Side-chain swaps in a minibinder for an archaeal BFN domain-containing protein

The target is a BFN domain-containing protein from Archaea.

Target sequence: MEKTEYVEGFEKVKIAGVFMSSLPEGASPVVFLENEEEKVLPIYIGAAEAFSIQTALEDMPYPRPLTHDLVLKILEGLDSSVEKVLIDDLNDGIFFARLIIRKNGGVFEFDARPSDSIALAVRCKAPVYVSTDVMEKASVGRDEYQIDGKSR

Starting binder sequence: GALPLSKALKEYIRALIDVAYRIYGGDEEGYAEFDRLAEEMKRQAARESPEALAFAKFYINLMEDELKQ

Structure prediction before any mutation:
């Protein structure tokens, strides 16, 4: 089970969903990533990336290719695939990801926003990992946020 | 607090995307139906919460922008 248990220093996560968070400056989309210990990492994202992730999660493909649909078509045309996503750094409130692409026997790493990487991973069912350090720094317990749809 | 989309709002998004398929397929009457569903979605979202309304507006605006291209 090397894809799920053997990425040294990382924890596999699932995409729990796209949520709308109430901030003092207004509503903002956030994606929640959850590990096996029910720790949740909130990552604030843009509206276009939120729509892309949401429609992919709901299996509601848009009739024209969104950016992330286009990227996957390009990878397919180049006989390449998304191997995995590593969310491995948090610096000054900014999360960083590495998008790992496989072509033949080669592996290529690209710096990417977590939002784009997640949008691609959901579409092609690639695993997403978060470093233990990032989870320790920024995750919260599942019970620390309201998931029943009300804010007080 | 963070709010997911309700089941009702997800159903509106699916309906709007279905209408978008009709529009791209040449059904010009689809634009009027899109607008009607978008207004219904915003009314439903407003009944749920200010966050739900913001969510609905974000997604409706994105789909409207895509239809212009």

All structures and binding effects here are computed predictions, not experimental measurements.

Q: Is the L3V candidate predicted to bind worse than the starting design?

A: No, better. In the binder's opening loop, Leu3 and Val3 make the same backbone-to-backbone hydrogen bond with target Met20, so the contacts do not explain the gain. This candidate becomes the template, the best design so far, on which further swaps are made.

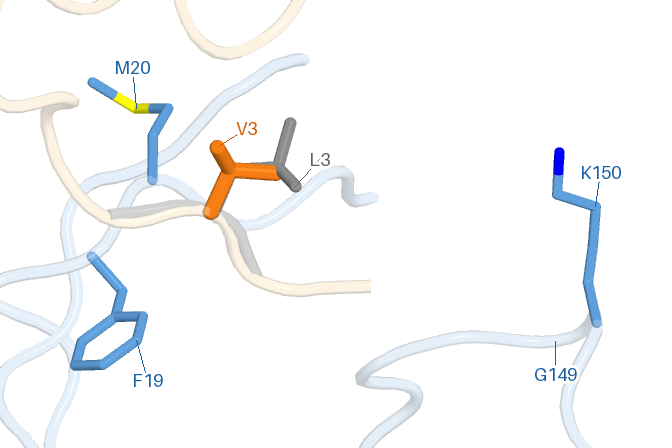
L3V near target Phe19, Met20 and Gly149, with the old side chain gray, the new one orange and target residues blue. Here and below, any dashes link polar atoms that lie close in one sampled model; the text follows the consensus of the predictions, so the two can differ.

Q: Is the modelled effect of F55L on affinity positive, negative or null?

A: Essentially null. Phe55, in the binder's third helix, lies against target Val18, Phe19 and Met20, while leucine reaches only Met20. The ring's extra reach appears dispensable, and the template is unchanged.

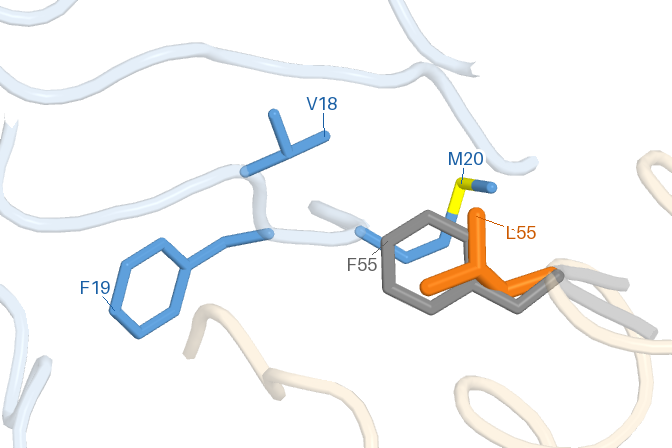
F55L beside target Val18, Phe19 and Met20.

Q: How does predicted binding shift, if at all, with I17W?

A: It shifts far downward. Ile17, in the binder's first helix, rests on target Tyr62. The tryptophan candidate cannot be placed reliably on the target, so crowding by the large ring is only a guess. Ile17 stays.

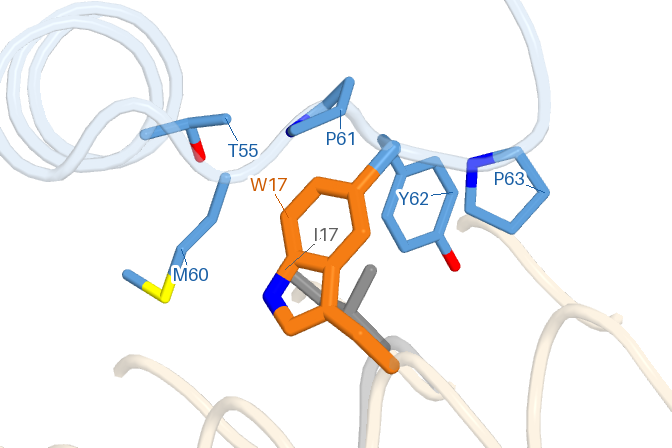
I17W with target Met60, Tyr62 and Pro63.

Q: Does A20W push the computed affinity up or down?

A: Down, by a lot. In the first helix, tryptophan keeps alanine's contacts with target Tyr62 and Pro63 and adds Arg64. However, binder Tyr21 loses target Tyr62, and binder Tyr24 loses both Tyr62 and Pro63. The added bulk seems to displace its neighbors, and the template keeps Ala20.

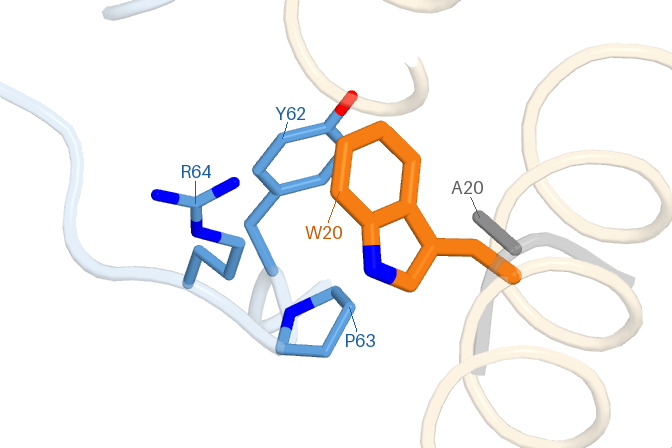
A20W beside target Tyr62, Pro63 and Arg64.

Q: Is A2V bad news for predicted binding?

A: No, neither good nor bad. Ala2, in the opening loop, touches target Phe19, Ser21 and Phe32. The larger valine also reaches target Tyr145, to no evident benefit, and is not kept.

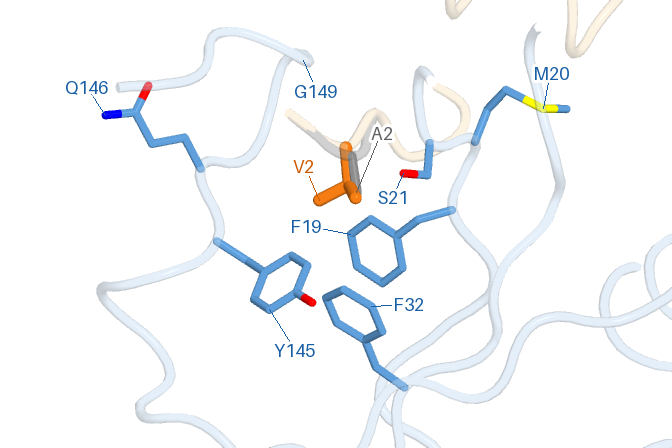
A2V among target Phe19, Ser21, Phe32 and Tyr145.

Q: Is the Y59L candidate expected to bind worse than the template?

A: Yes, it is worse. From the third helix, Tyr59 hydrogen-bonds to the backbone of target Ala50 and lies against Ala50, Phe51 and Gln54. Leucine retains only Phe51, and binder Phe55 loses target Phe19. Giving up so much of tyrosine's hold probably explains the drop. Tyr59 stays.

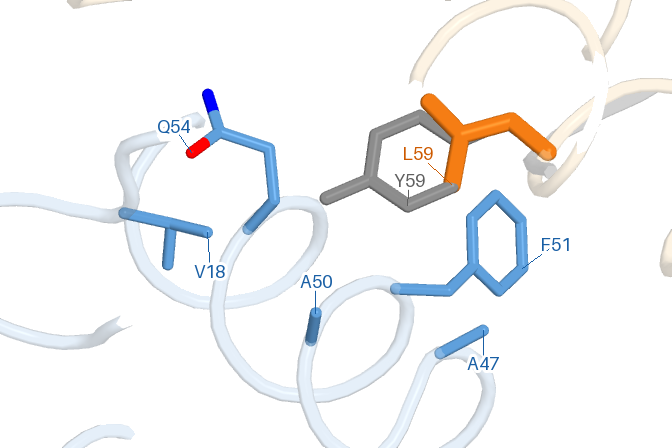
Y59L facing target Ala50, Phe51 and Gln54.

Q: Is the predicted effect of F55W positive, negative or null?

A: About null. Tryptophan holds the same target Val18, Phe19 and Met20 as phenylalanine and extends to Pro29 and Ala50. Covering more nonpolar surface here seems to earn nothing, so the template stands.

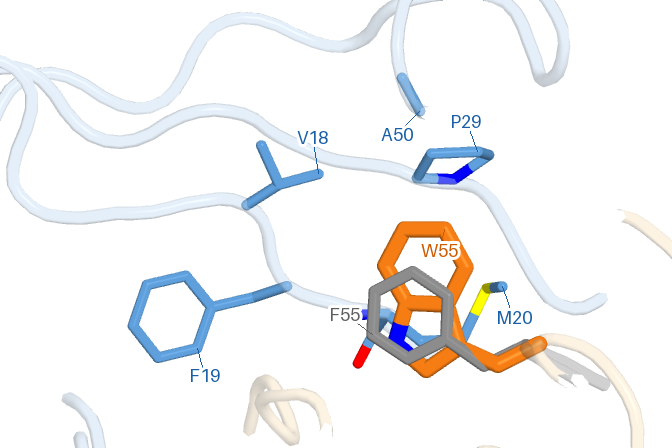
F55W with target Val18, Phe19, Met20, Pro29 and Ala50.

Q: How does modelled binding shift, if at all, with A20P and Y21W together?

A: It falls steeply. Binder Ala20 and Tyr21 both sit against target Tyr62 and Pro63, and Tyr21 hydrogen-bonds to the backbone of target Pro61. The candidate yields no trustworthy bound structure. Proline may disrupt the first helix, and tryptophan lacks tyrosine's hydroxyl, but their effects cannot be separated. Neither is kept.

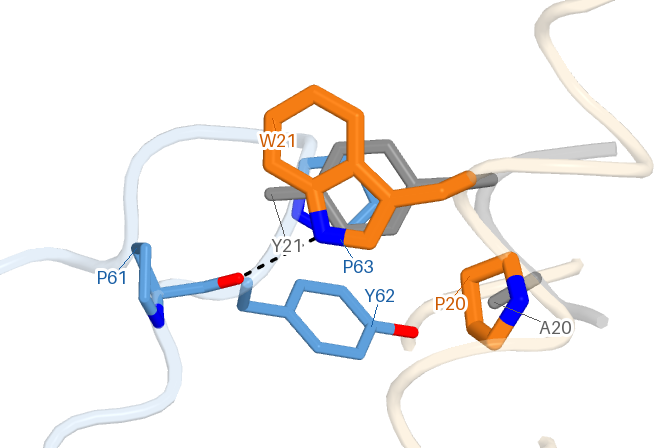
A20P and Y21W near target Pro61, Tyr62 and Pro63.

Q: Does L5V move predicted affinity up or down?

A: Neither direction, it seems. This binder loop position trades target Gln54 for Met20. Binder Val3 also gains packing against that methionine, while binder Glu51 loses it. The changes may simply balance, and Leu5 remains.

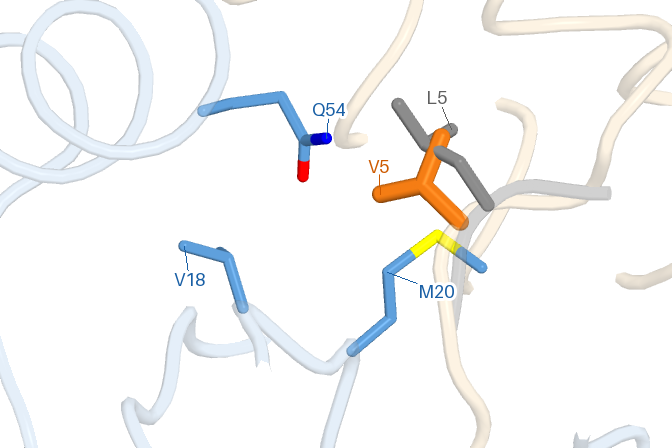
L5V near target Val18, Met20 and Gln54.

Q: Is the pairing of P4A and L62P bad news for computed binding?

A: Yes, very bad news. In the loop, Ala4 touches target Phe19 just as Pro4 does. In the third helix, Leu62 meets target Ala47, Ala48 and Phe51, whereas Pro62 makes no lasting contact. Binder Tyr59 also loses its hydrogen bond and packing with target Ala50, and binder Tyr24 loses target Tyr62. A helix distorted by proline is the likelier cause, though neither swap is tested alone. Both are dropped.

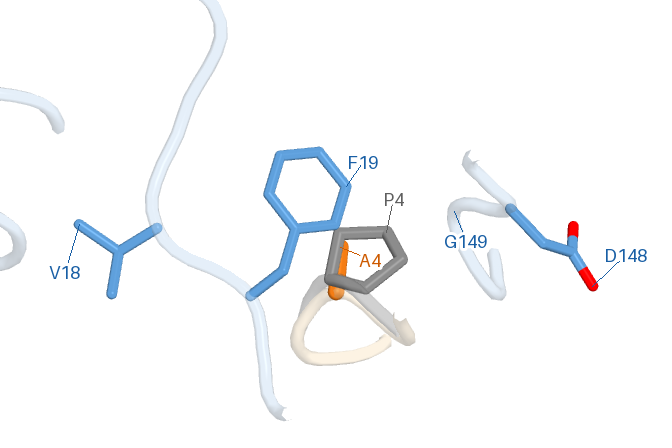
P4A beside target Phe19, Asp148 and Gly149.

Q: Is the candidate with I17M and E51Q predicted to bind worse than the template?

A: No, it is about equivalent. Flexible Met17 keeps target Tyr62 and adds Phe51 and Thr55. In the third helix, Gln51 preserves glutamate's hydrogen bond to target Ser22 and its contact with Met20, suggesting that the charge is unnecessary. Target Tyr62 gains a hydrogen bond with binder Tyr24 but loses contact with binder Ala20. The template is unchanged.

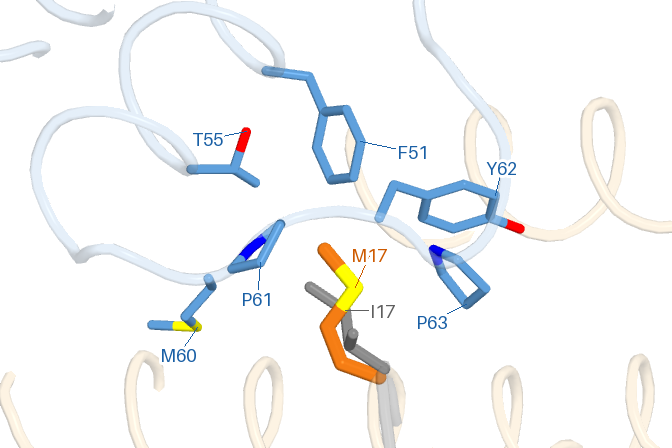
I17M with target Phe51, Thr55 and Tyr62.

Q: Is the computed effect of E66Q positive, negative or null?

A: Null, or nearly so. Late in the third helix, glutamate and the similarly shaped glutamine both lean on target Tyr62, so this contact apparently needs no charge. Glu66 stays.

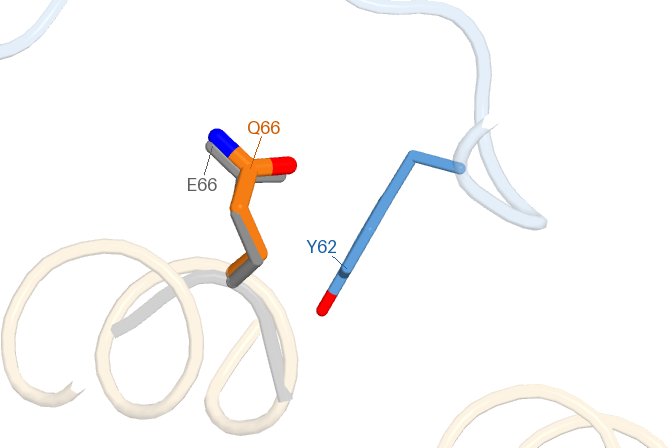
E66Q next to target Tyr62.

Q: How does expected binding shift, if at all, with G1N plus Y59L?

A: It shifts downward. At the binder's tip, glycine and asparagine alike only graze target Met20, Ser21, Ser22 and Gln146. Leu59 again gives up target Ala50 and Gln54, including the backbone hydrogen bond. Since Y59L alone also fares worse, it probably accounts for the loss. Neither swap is kept.

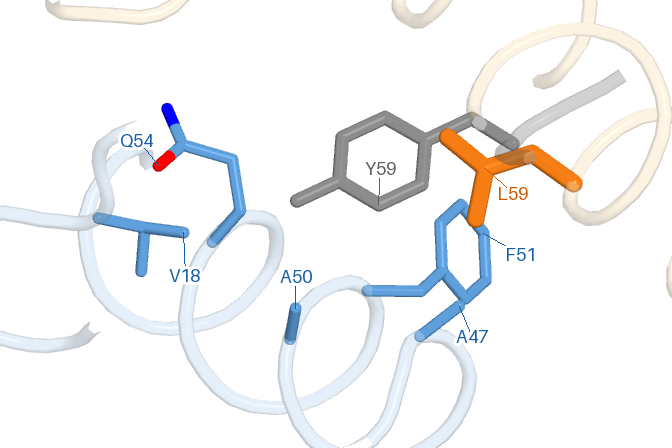
Y59L near target Ala50, Phe51 and Gln54.

Q: Does F55Q push modelled affinity up or down?

A: Neither, it seems. Polar glutamine keeps target Met20 but lets go of Val18 and Phe19, again suggesting that this position needs no ring. Binder Tyr59 also loses its hydrogen bond to the backbone of target Ala50, so that bond alone may matter little. Phe55 stays.

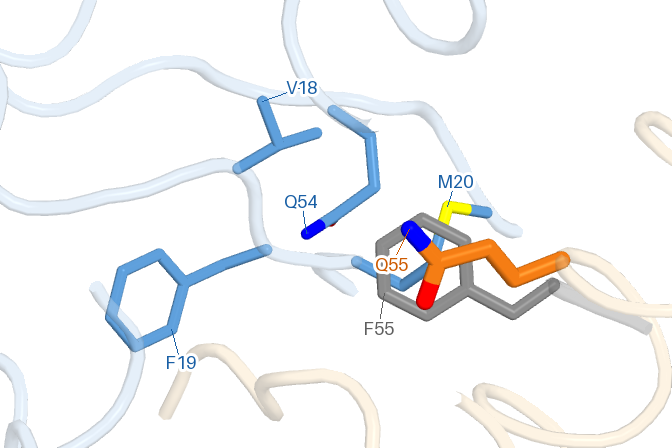
F55Q beside target Val18, Phe19, Met20 and Gln54.

Q: Is I13L bad news for predicted binding?

A: No, it is good news. Both isomers touch target Met60 from the first helix, and the new contacts appear elsewhere. Binder Ile17 now meets target Met60, binder Tyr21 rests on target Pro61, and binder Tyr59 hydrogen-bonds to target Gln54. Leucine, which branches farther from the backbone and suits helices well, may let the binder settle more snugly. This candidate becomes the template.

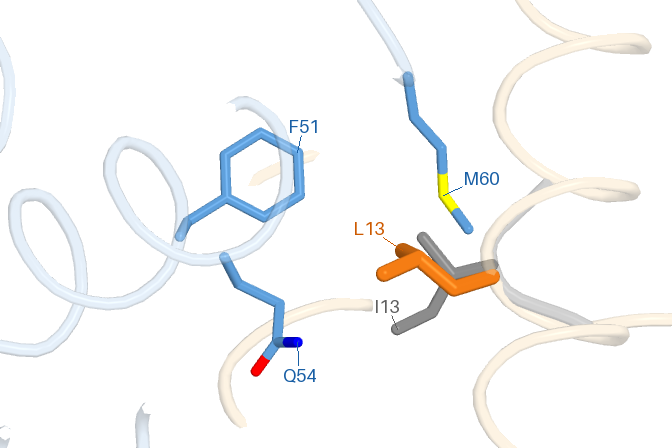
I13L with target Phe51, Gln54 and Met60.

Q: Is the candidate with F58M and L62F expected to bind worse than the template?

A: No, it is better. In the third helix, Met58 keeps phenylalanine's contacts with target Met20, Pro29 and Ala47. Phe62 retains target Ala48 and Phe51 and exchanges Ala47 for Leu66, while binder Ala2 loses a contact with target Tyr145. A flexible chain and a ring one turn later may fit this nonpolar patch better, but neither swap can be credited alone. Both enter the template.

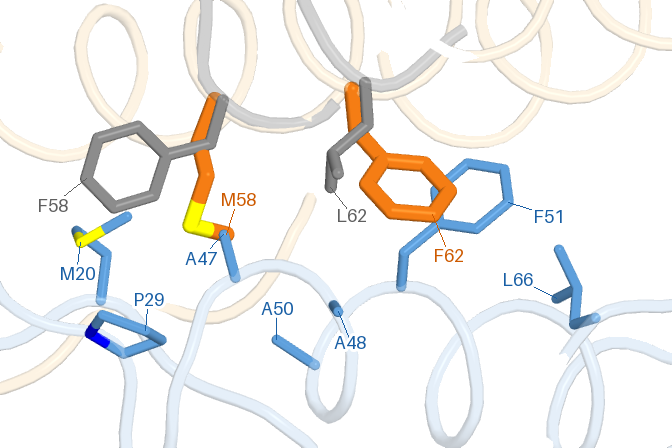
F58M and L62F among target Met20, Pro29, Ala47, Ala48, Phe51 and Leu66.

Q: Is the predicted effect of Y59R positive, negative or null?

A: Negative. Arginine still touches target Ala50 and Phe51, but loses tyrosine's hydrogen bond to the Ala50 backbone and all contact with Gln54. Binder Glu51 and Ala54 also part from target Met20, although binder Tyr24 gains a hydrogen bond to target Tyr62. Like leucine, arginine seems a poor substitute for a rigid ring tipped with a hydroxyl. Tyr59 stays.

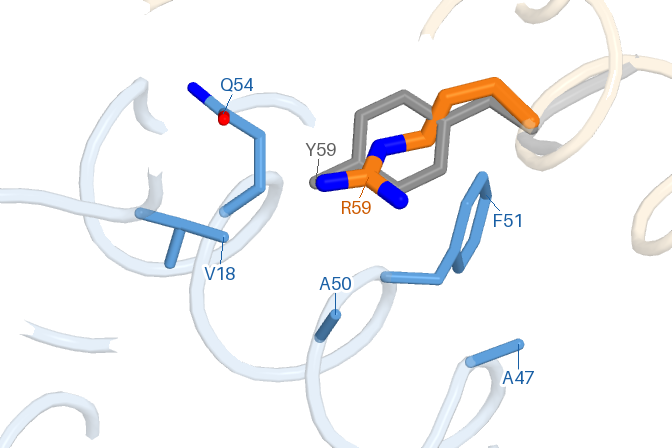
Y59R facing target Ala50, Phe51 and Gln54.

Q: How does computed binding shift, if at all, with L13P?

A: It shifts sharply downward. Proline still touches target Met60, but binder Lys10 loses its packing and salt bridge with target Glu58, and binder Ala2 loses target Ser21. New contacts from binder Tyr24, Phe55 and Met58 do not compensate. Lacking a backbone amide hydrogen, proline probably distorts the first helix a turn from Lys10. Leu13 stays.

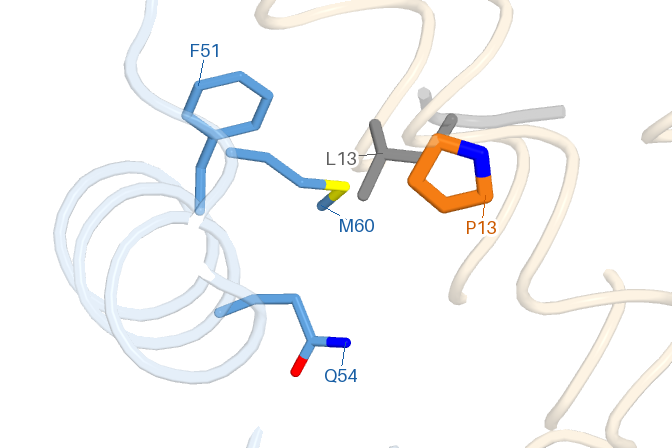
L13P with target Phe51, Gln54 and Met60.

The best design overall carries L3V, I13L, F58M and L62F. It is predicted to bind far better than the start, with a confidently modelled interface.

Final binder sequence: GAVPLSKALKEYLRALIDVAYRIYGGDEEGYAEFDRLAEEMKRQAARESPEALAFAKMYINFMEDELKQ

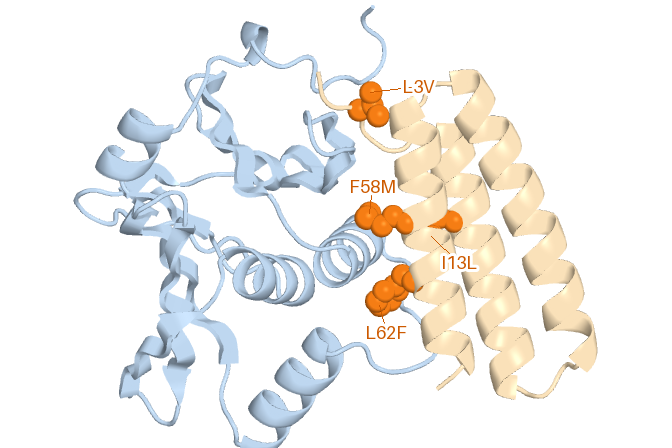
The whole final complex, with the target pale blue, the binder pale orange and the side chains that differ from the start as orange spheres.

The predictions favor a largely nonpolar binder face supported by well-placed hydrogen bonds. On the first helix, that means Leu13 against target Met60, an aliphatic chain such as isoleucine or methionine at 17, and a small Ala20 that leaves Tyr21 and Tyr24 room along the target's Pro61 to Arg64 loop. Binder Lys10 and Arg14 engage target Glu58, though neither is varied.

On the third helix, the predictions favor Tyr59, lying against target Ala50, Phe51 and Gln54, and the pair Met58 and Phe62 over the target's nonpolar patch around Pro29, Ala47 and Phe51. In the opening loop they prefer valine to leucine at 3, where the backbone pairs with target Met20. Binder positions 2, 5, 51, 55 and 66 tolerate the swaps tried. The changes to avoid are tryptophan at 17 or 20, leucine or arginine at 59, and proline within either contacting helix.